# Minibinder substitutions against a SUMO-like protein

The target is small ubiquitin-related modifier 2-like, from Anacardiaceae.

Target sequence: MNAPIKVIVKNQEGNKLVFQVKRDVKLRKVLNLYCEKQVLQYGTVNFLINGERFDHDLTPNEVKLEEGDEIDALLPANGGGHPS

Starting minibinder: MLERFFEEVLGRPFEAFLHRGPRGVQWVFLFPDGTRVEVGRDAEDPSVAFAEVSNGLSEEEADRLREIFVEVFFEDPERFRRLLRRYRRRRRR

The two are predicted to dock like this:
């Protein structure tokens, strides 16, 4: 059964973007869209669920996300190596 | 709960318009208190809906608006469009 789920992506500044997707959609699609909306390069962001990295080719069910759970978007180097 | 939200939102002043961008067409809602809601489906994968709230007065209200708008647009954006058109026709009287 492909019941939809809400997924929240929240950055270090507290900005939130909410997505609603079917449970068979790979999280990579959500994370790529988040990056496009936030004008970020996908490969520069660390995405964590409860503080742990996860395989972006997994679906919400495979990583055990529940309705309304949050993915943290951590920007390890703002602007591509900013602290130089 | 959605029915009450629709009555409160559609029964109050707001402006709504379409915004065309590289990601496709999204609805933008502007409320008198300055709150702005942007909602739509991704043009590349229309099975994905998203919502964003900016310039809101309270984070609790912003959370509520994100949740309800994304859900409505994911389920039946054509029904929402019909309700909006009916509301605008009523207001022009």
């Amino acid at each position: 059964m492909n019941a939809p789920i809400k997924v929240i992506v929240k950055n270090q500044e507290g900005n939130k973007l909410v997505f609603q997707v079917k449970r068979d959609v790979k999280l990579r699609k959500v994370l790529n869209l988040y990056c496009e909306k936030q004008v970020l390069q996908y490969g520069t962001v660390n995405f964590l669920i409860n503080g742990e990295r996860f395989d972006h080719d997994l679906t919400p069910n495979e990583v055990k996300l529940e309705e309304g759970d949050e993915i943290d978007a951590l920007l390890p180097a703002n602007g591509g190596g900013h602290p130089s | 709960m959605l029915e009450r939200f629709f009555e409160e939102v559609l029964g109050r002043p707001f402006e709504a318009f379409l915004h065309r961008g590289p990601r496709g067409v999204q609805w933008v809602f502007l409320f008198p208190d300055g709150t702005r809601v942007e909602v739509g489906r991704d043009a590349e994968d229309p099975s994905v809906a998203f919502a964003e709230v900016s310039n809101g007065l309270s984070e609790e209200e912003a959370d509520r608006l994100r949740e309800i708008f994304v859900e409505v647009f994911f389920e039946d954006p054509e029904r929402f469009r019909r309700l909006l058109r009916r509301y605008r026709r009523r207001r022009r009287r």

All structures and binding outcomes here are computed predictions, not measurements.

## Arg66→Ala

Binder Arg66, in helix 2, lies against target Lys16 and Val18, its positive charge close to the lysine's. With alanine there, predicted affinity is lower than for the starting design. Ala66 still reaches Val18 but loses Lys16, suggesting that arginine's packing outweighs any repulsion. The starting sequence remains the working design.

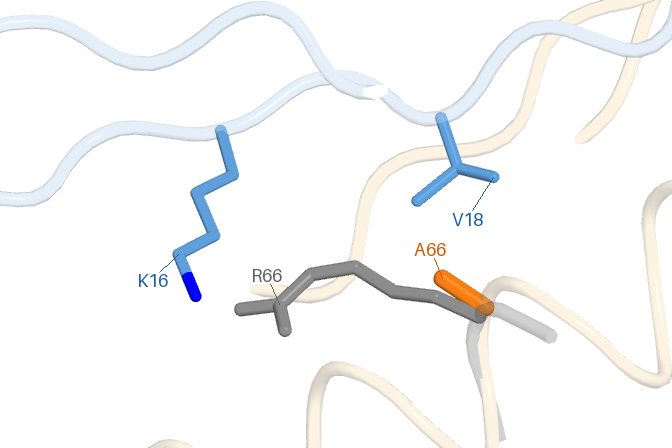
Arg66→Ala, with the old side chain in gray, the new one in orange, and target Lys16 and Val18 in blue. In every panel, a dashed line is a polar contact in that particular model; only those that persist from model to model count as bonds in the text.

## Asp45→Tyr, Phe50→Tyr and Glu52→Leu

Binder loop residue Asp45 forms a salt bridge with target Lys29. On binder strand 4, Phe50 rests against target Phe19, Leu33 and Lys37, and Glu52 against target Leu17. The modelled interface deteriorates, and the mutant is dropped.

Tyr50 adds a hydrogen bond to Lys37 and Leu52 still meets Leu17, but Tyr45 touches Lys29 without pairing charges. Binder Val70 and Glu71 also stop packing against target Lys6. The missing salt bridge may contribute, though the combination hides which substitution matters.

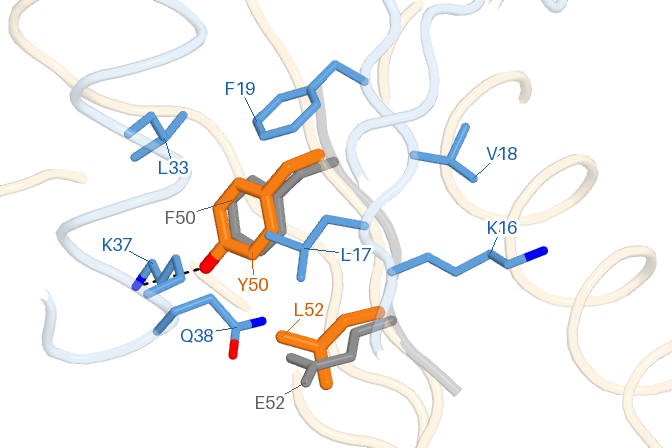
Phe50→Tyr and Glu52→Leu near target Leu17, Phe19, Leu33 and Lys37.

## Asp42→Phe, Asp45→Pro and Glu71→Leu

Binder Asp42, in strand 3, touches target Leu33, while binder Asp45 and Glu71 (helix 2) form salt bridges with target Lys29 and Lys6, respectively. The predicted effect is strongly negative. The mutant cannot be placed reliably on the target, so its contacts are unknown. Losing both salt bridges is a plausible cause.

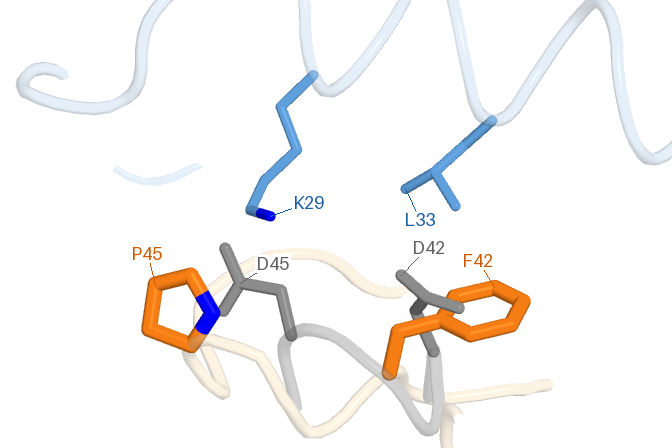
Asp45→Pro and Asp42→Phe with target Lys29 and Leu33.

## Asp42→Asn

This substitution neutralizes the binder side chain beside target Leu33 while preserving its size. Predicted affinity is essentially unchanged, and the working design keeps aspartate. Asn42 only grazes target Leu33 and Glu36, so neither the charge nor close packing seems essential here.

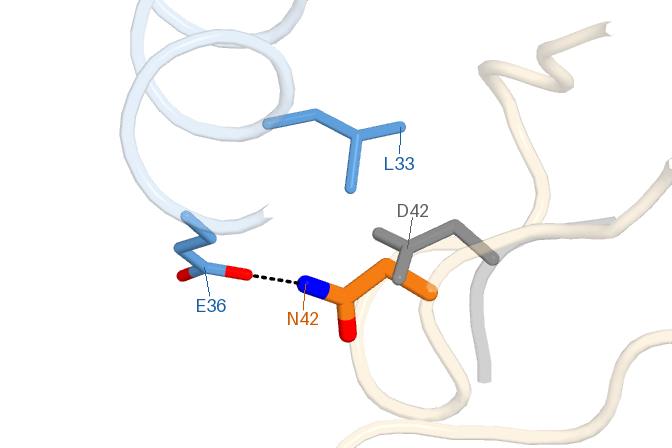
Asp42→Asn beside target Leu33 and Glu36.

## Asp42→Ile, Ala51→Met and Arg66→Ile

Binder Ala51, in strand 4, shares a backbone hydrogen bond with target Val18. Binder Asp42 contacts target Leu33, and binder Arg66 contacts target Lys16 and Val18. The modelled interaction gets much weaker, and no dependable complex emerges. Methionine may crowd the paired strands, but either isoleucine could also be responsible.

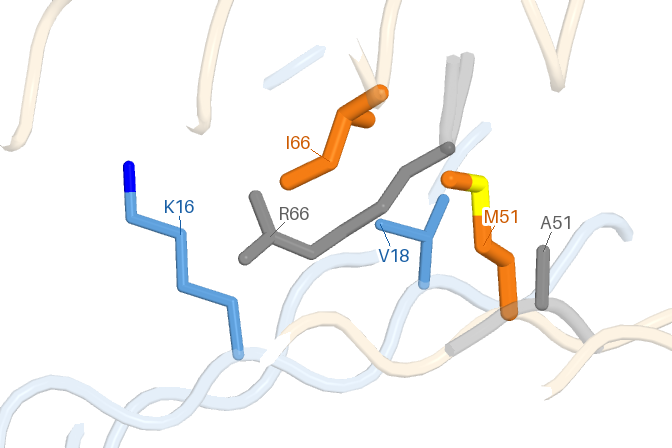
Arg66→Ile and Ala51→Met with target Lys16 and Val18.

## Ala51→Glu

Here binder Ala51, the backbone partner of target Val18, changes alone. Predicted affinity is far lower, and the binder's placement becomes uncertain. Although the hydrogen bond uses no side-chain atoms, it requires the strands to lie close together. There is probably little room for a larger residue, especially one whose charge would be buried.

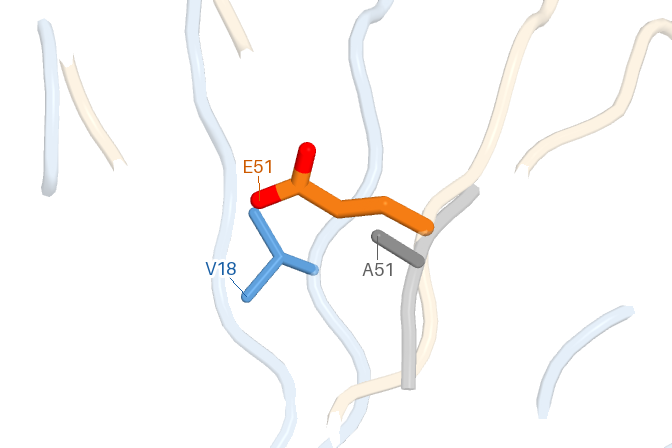
Ala51→Glu next to target Val18.

## Gly24→Tyr, Glu38→Asp and Arg81→Glu

Binder Gly24 (strand 2) and Arg81 (helix 3) have no consistent contact with the target, while Glu38 (strand 3) forms a salt bridge with target Lys37. The modelled interface improves greatly, and all three substitutions enter the working design.

Tyr24 settles against Glu36 and Lys37 on the target helix. Asp38 keeps the salt bridge and also packs against Lys37, while Glu81 stays out of contact. Binder Ser47 gains a backbone hydrogen bond with target Lys22, and binder Val48 reaches target Val25, although binder Arg36 now brings a like charge near Lys37. The added aromatic surface and extended backbone pairing could explain the gain, but no single substitution can be credited.

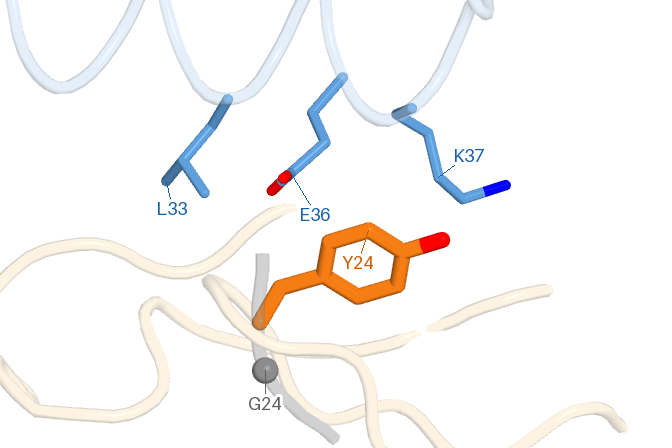
Gly24→Tyr near target Leu33, Glu36 and Lys37, with the old binder laid onto the new pose.

## Arg23→His

In the new working design, binder loop residue Arg23 leans on target Asn32 and Glu36. Histidine has a roughly neutral predicted effect and is not adopted. It loses Asn32 but stays against Glu36 and hydrogen-bonds to it, which may be an even exchange.

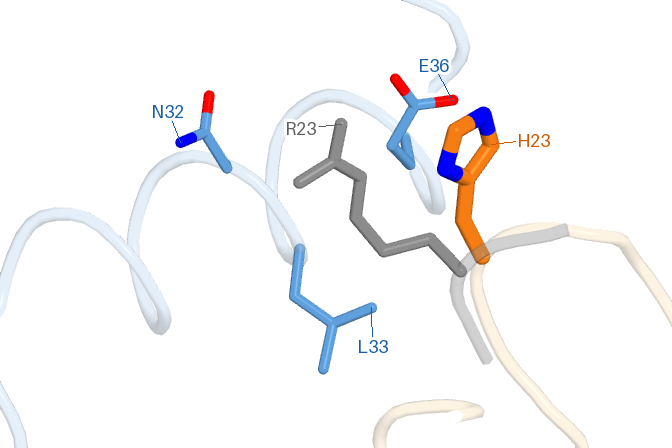
Arg23→His with target Asn32, Leu33 and Glu36.

## Phe74→Tyr

Binder Phe74, in helix 2, covers target Pro4, Gln20 and Lys22. The modelled interaction is about as strong with tyrosine, so phenylalanine stays. Tyr74 retains Pro4 and Gln20, while Lys22 loses both the ring contact and its backbone bond to binder Ser47. Binder Tyr24 and Phe50 gain contact with target Leu33, perhaps compensating.

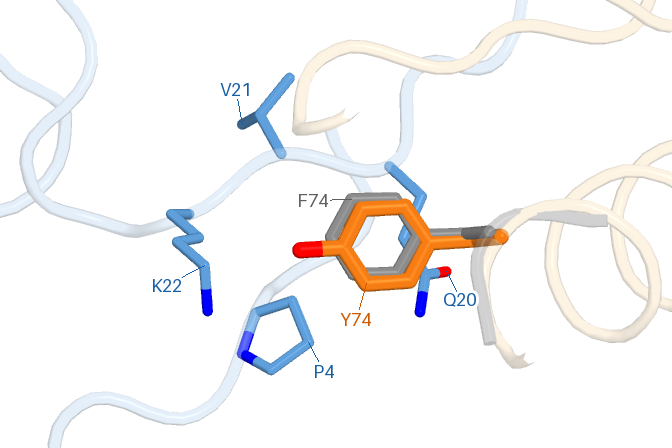
Phe74→Tyr near target Pro4, Gln20 and Lys22.

## Val48→Asp

Binder Val48, on strand 4, nestles among target Val25, Lys29 and Leu33. With aspartate, the modelled interface deteriorates sharply. Asp48 forms a salt bridge with Lys29 but gives up the packing, and binder Ser47 loses its backbone bond to target Lys22. A charge pair apparently cannot repay the cost of putting a carboxylate into this largely nonpolar patch.

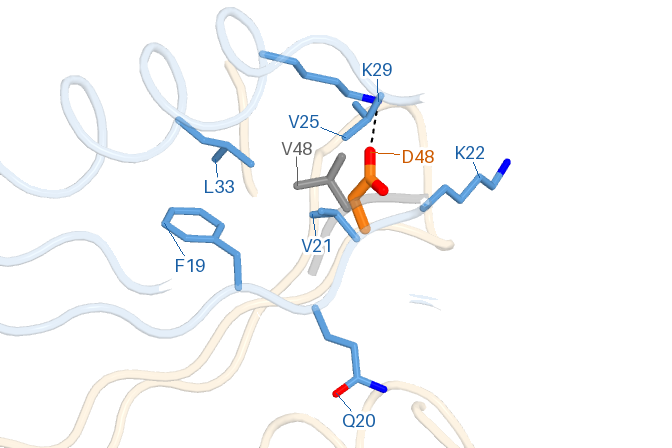
Val48→Asp among target Lys22, Val25, Lys29 and Leu33.

## Glu52→Asp

Binder Glu52 now touches target Leu17, forms a salt bridge with target Lys37 and hydrogen-bonds to target Gln38. Shortening it leaves predicted affinity about level, and glutamate is retained. Asp52 keeps only Leu17. The polar contacts seem to add little, possibly because water competes for them.

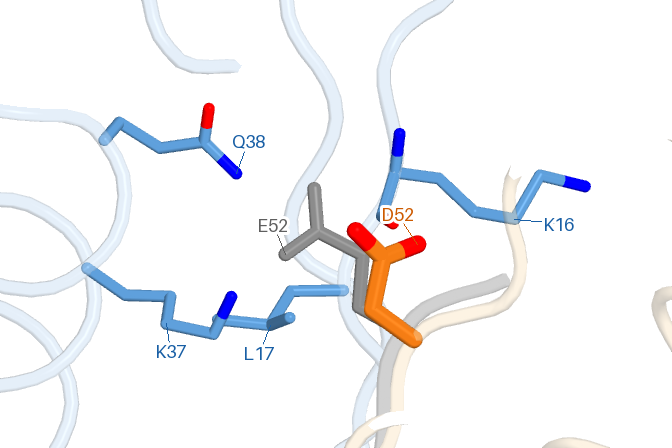
Glu52→Asp with target Leu17, Lys37 and Gln38.

## Asp38→Asn

Binder Asp38 lies against target Lys37 and pairs with its charge. The modelled interaction holds steady with asparagine, and the working design is unchanged. Asn38 only brushes the lysine, but binder Gln26 gains a hydrogen bond to it and the positive charge of binder Arg36 is no longer nearby. These adjustments may offset the lost salt bridge.

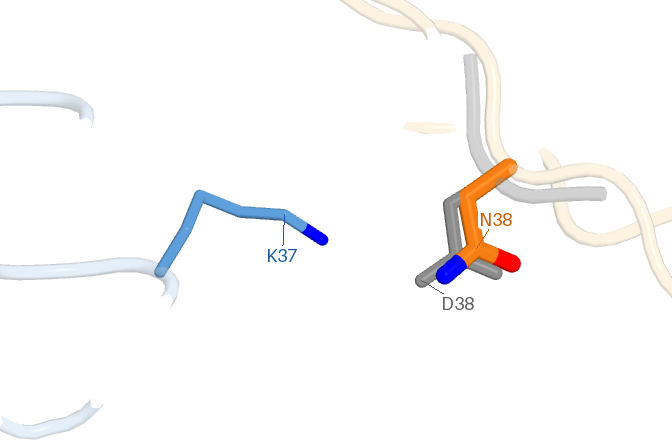
Asp38→Asn beside target Lys37.

## Asp45→Ala, Ala51→Lys and Phe74→Lys

Binder Asp45 pairs with target Lys29, binder Ala51 bonds to the backbone of target Val18, and binder Phe74 rests on target Pro4, Gln20 and Lys22. Together the substitutions have a large negative predicted effect, leaving no trustworthy bound arrangement. Crowding at position 51 would fit the methionine and glutamate mutants. Removing an aromatic ring and adding positive charge opposite a lysine-rich surface could also hurt.

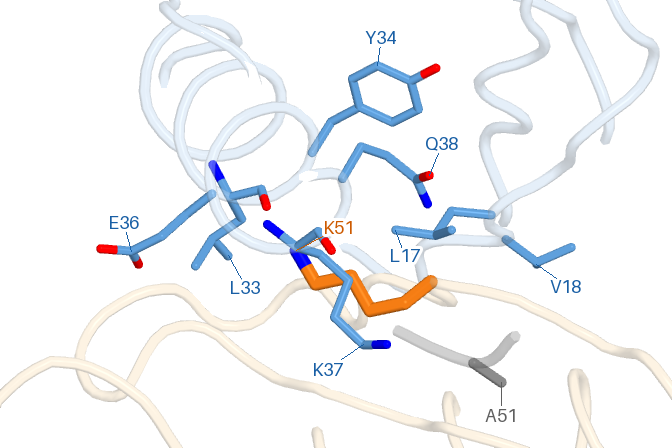
Ala51→Lys near target Leu17, Val18 and Lys37, with the mutant laid onto the earlier design's pose.

## Ile68→Ala

Binder Ile68 sits in helix 2 without any lasting target contact. Predicted affinity is higher with alanine, which joins the working design. Ala68 also stays off the target, while target Leu33 exchanges contact with binder Val48 for binder Tyr24 and Phe50. The same exchange occurs in neutral mutants, so the contacts do not explain the gain.

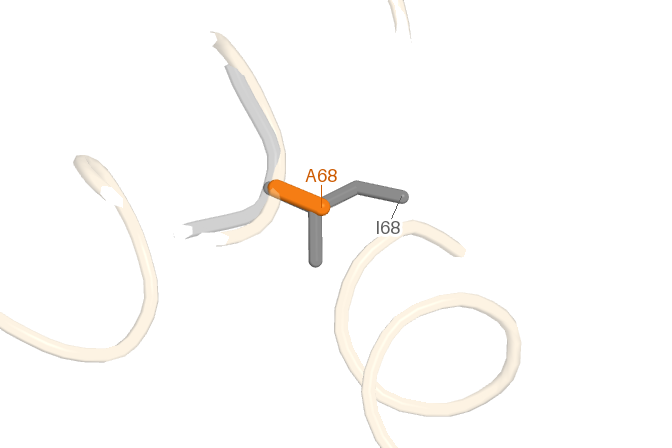
Ile68→Ala, with no target residue close enough to draw.

## Val70→Leu

Binder Val70, also in helix 2, fits against target Lys6 and Gln20. Leucine makes the modelled interaction much weaker. Leu70 keeps both contacts and adds target Val18, but the salt bridge from binder Glu71 to Lys6 disappears, as does the backbone bond from binder Ser47 to target Lys22. The longer side chain may push the binder out of its preferred position.

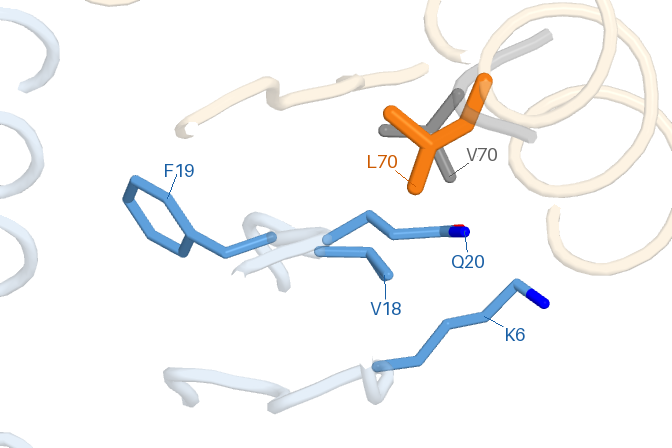
Val70→Leu with target Lys6, Val18 and Gln20.

## Tyr24→Asp

Binder Tyr24 spans target Leu33, Glu36 and Lys37. The predicted effect of aspartate is strongly negative. Asp24 loses that packing and puts a negative charge near Glu36, and binder Phe50 slips off Leu33. This supports a role for the tyrosine, though lost surface and new repulsion cannot be separated.

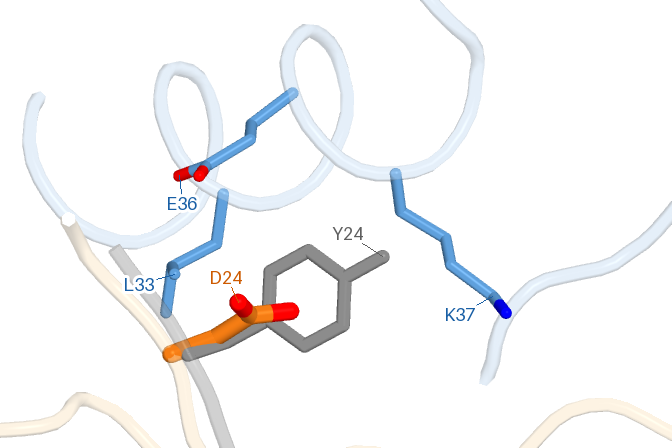
Tyr24→Asp near target Leu33, Glu36 and Lys37.

## Gly24→Tyr, Glu38→Asp, Ile68→Ala and Arg81→Glu together

The best design carries these four substitutions. Its interface is modelled with confidence, and its predicted affinity is far higher than the starting design's.

Final sequence: MLERFFEEVLGRPFEAFLHRGPRYVQWVFLFPDGTRVDVGRDAEDPSVAFAEVSNGLSEEEADRLREAFVEVFFEDPERFERLLRRYRRRRRR

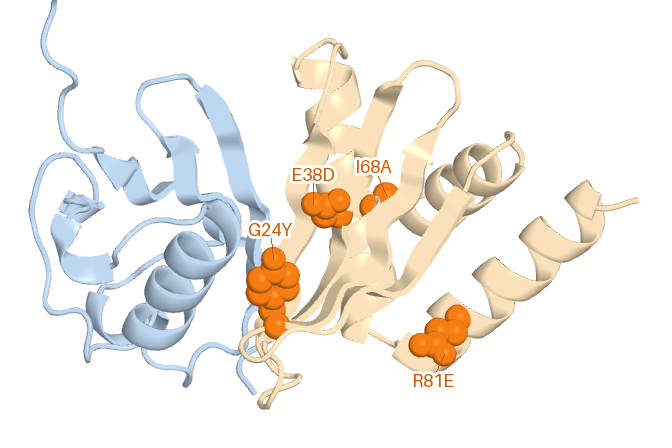
The final complex, with the target in pale blue, the binder in pale orange and the substituted side chains as orange spheres.

The predictions favor a binder that pairs with the target's strand, using the backbones of binder Ser47, Ala49 and Ala51 to meet target Lys22, Gln20 and Val18. Beside this pairing, they favor nonpolar binder Val48 against target Val25 and Lys29, and aromatic binder Tyr24 and Phe50 against the target helix. On binder helix 2, compact Val70 suits target Lys6 and Gln20, and either phenylalanine or tyrosine at position 74 covers target Pro4.

Acidic binder residues complement the target's lysines: Asp45 meets Lys29, Glu59 and Asp63 meet Lys16, and Glu71 meets Lys6, although none is tested alone. The salt bridges to target Lys37 appear individually dispensable, and binder positions 23 and 42 tolerate histidine and asparagine, respectively.

On the binder, the predictions argue against large or charged residues at position 51, aspartate at 24 or 48, leucine at 70, and trimming Arg66 to alanine merely to relieve a like-charge contact.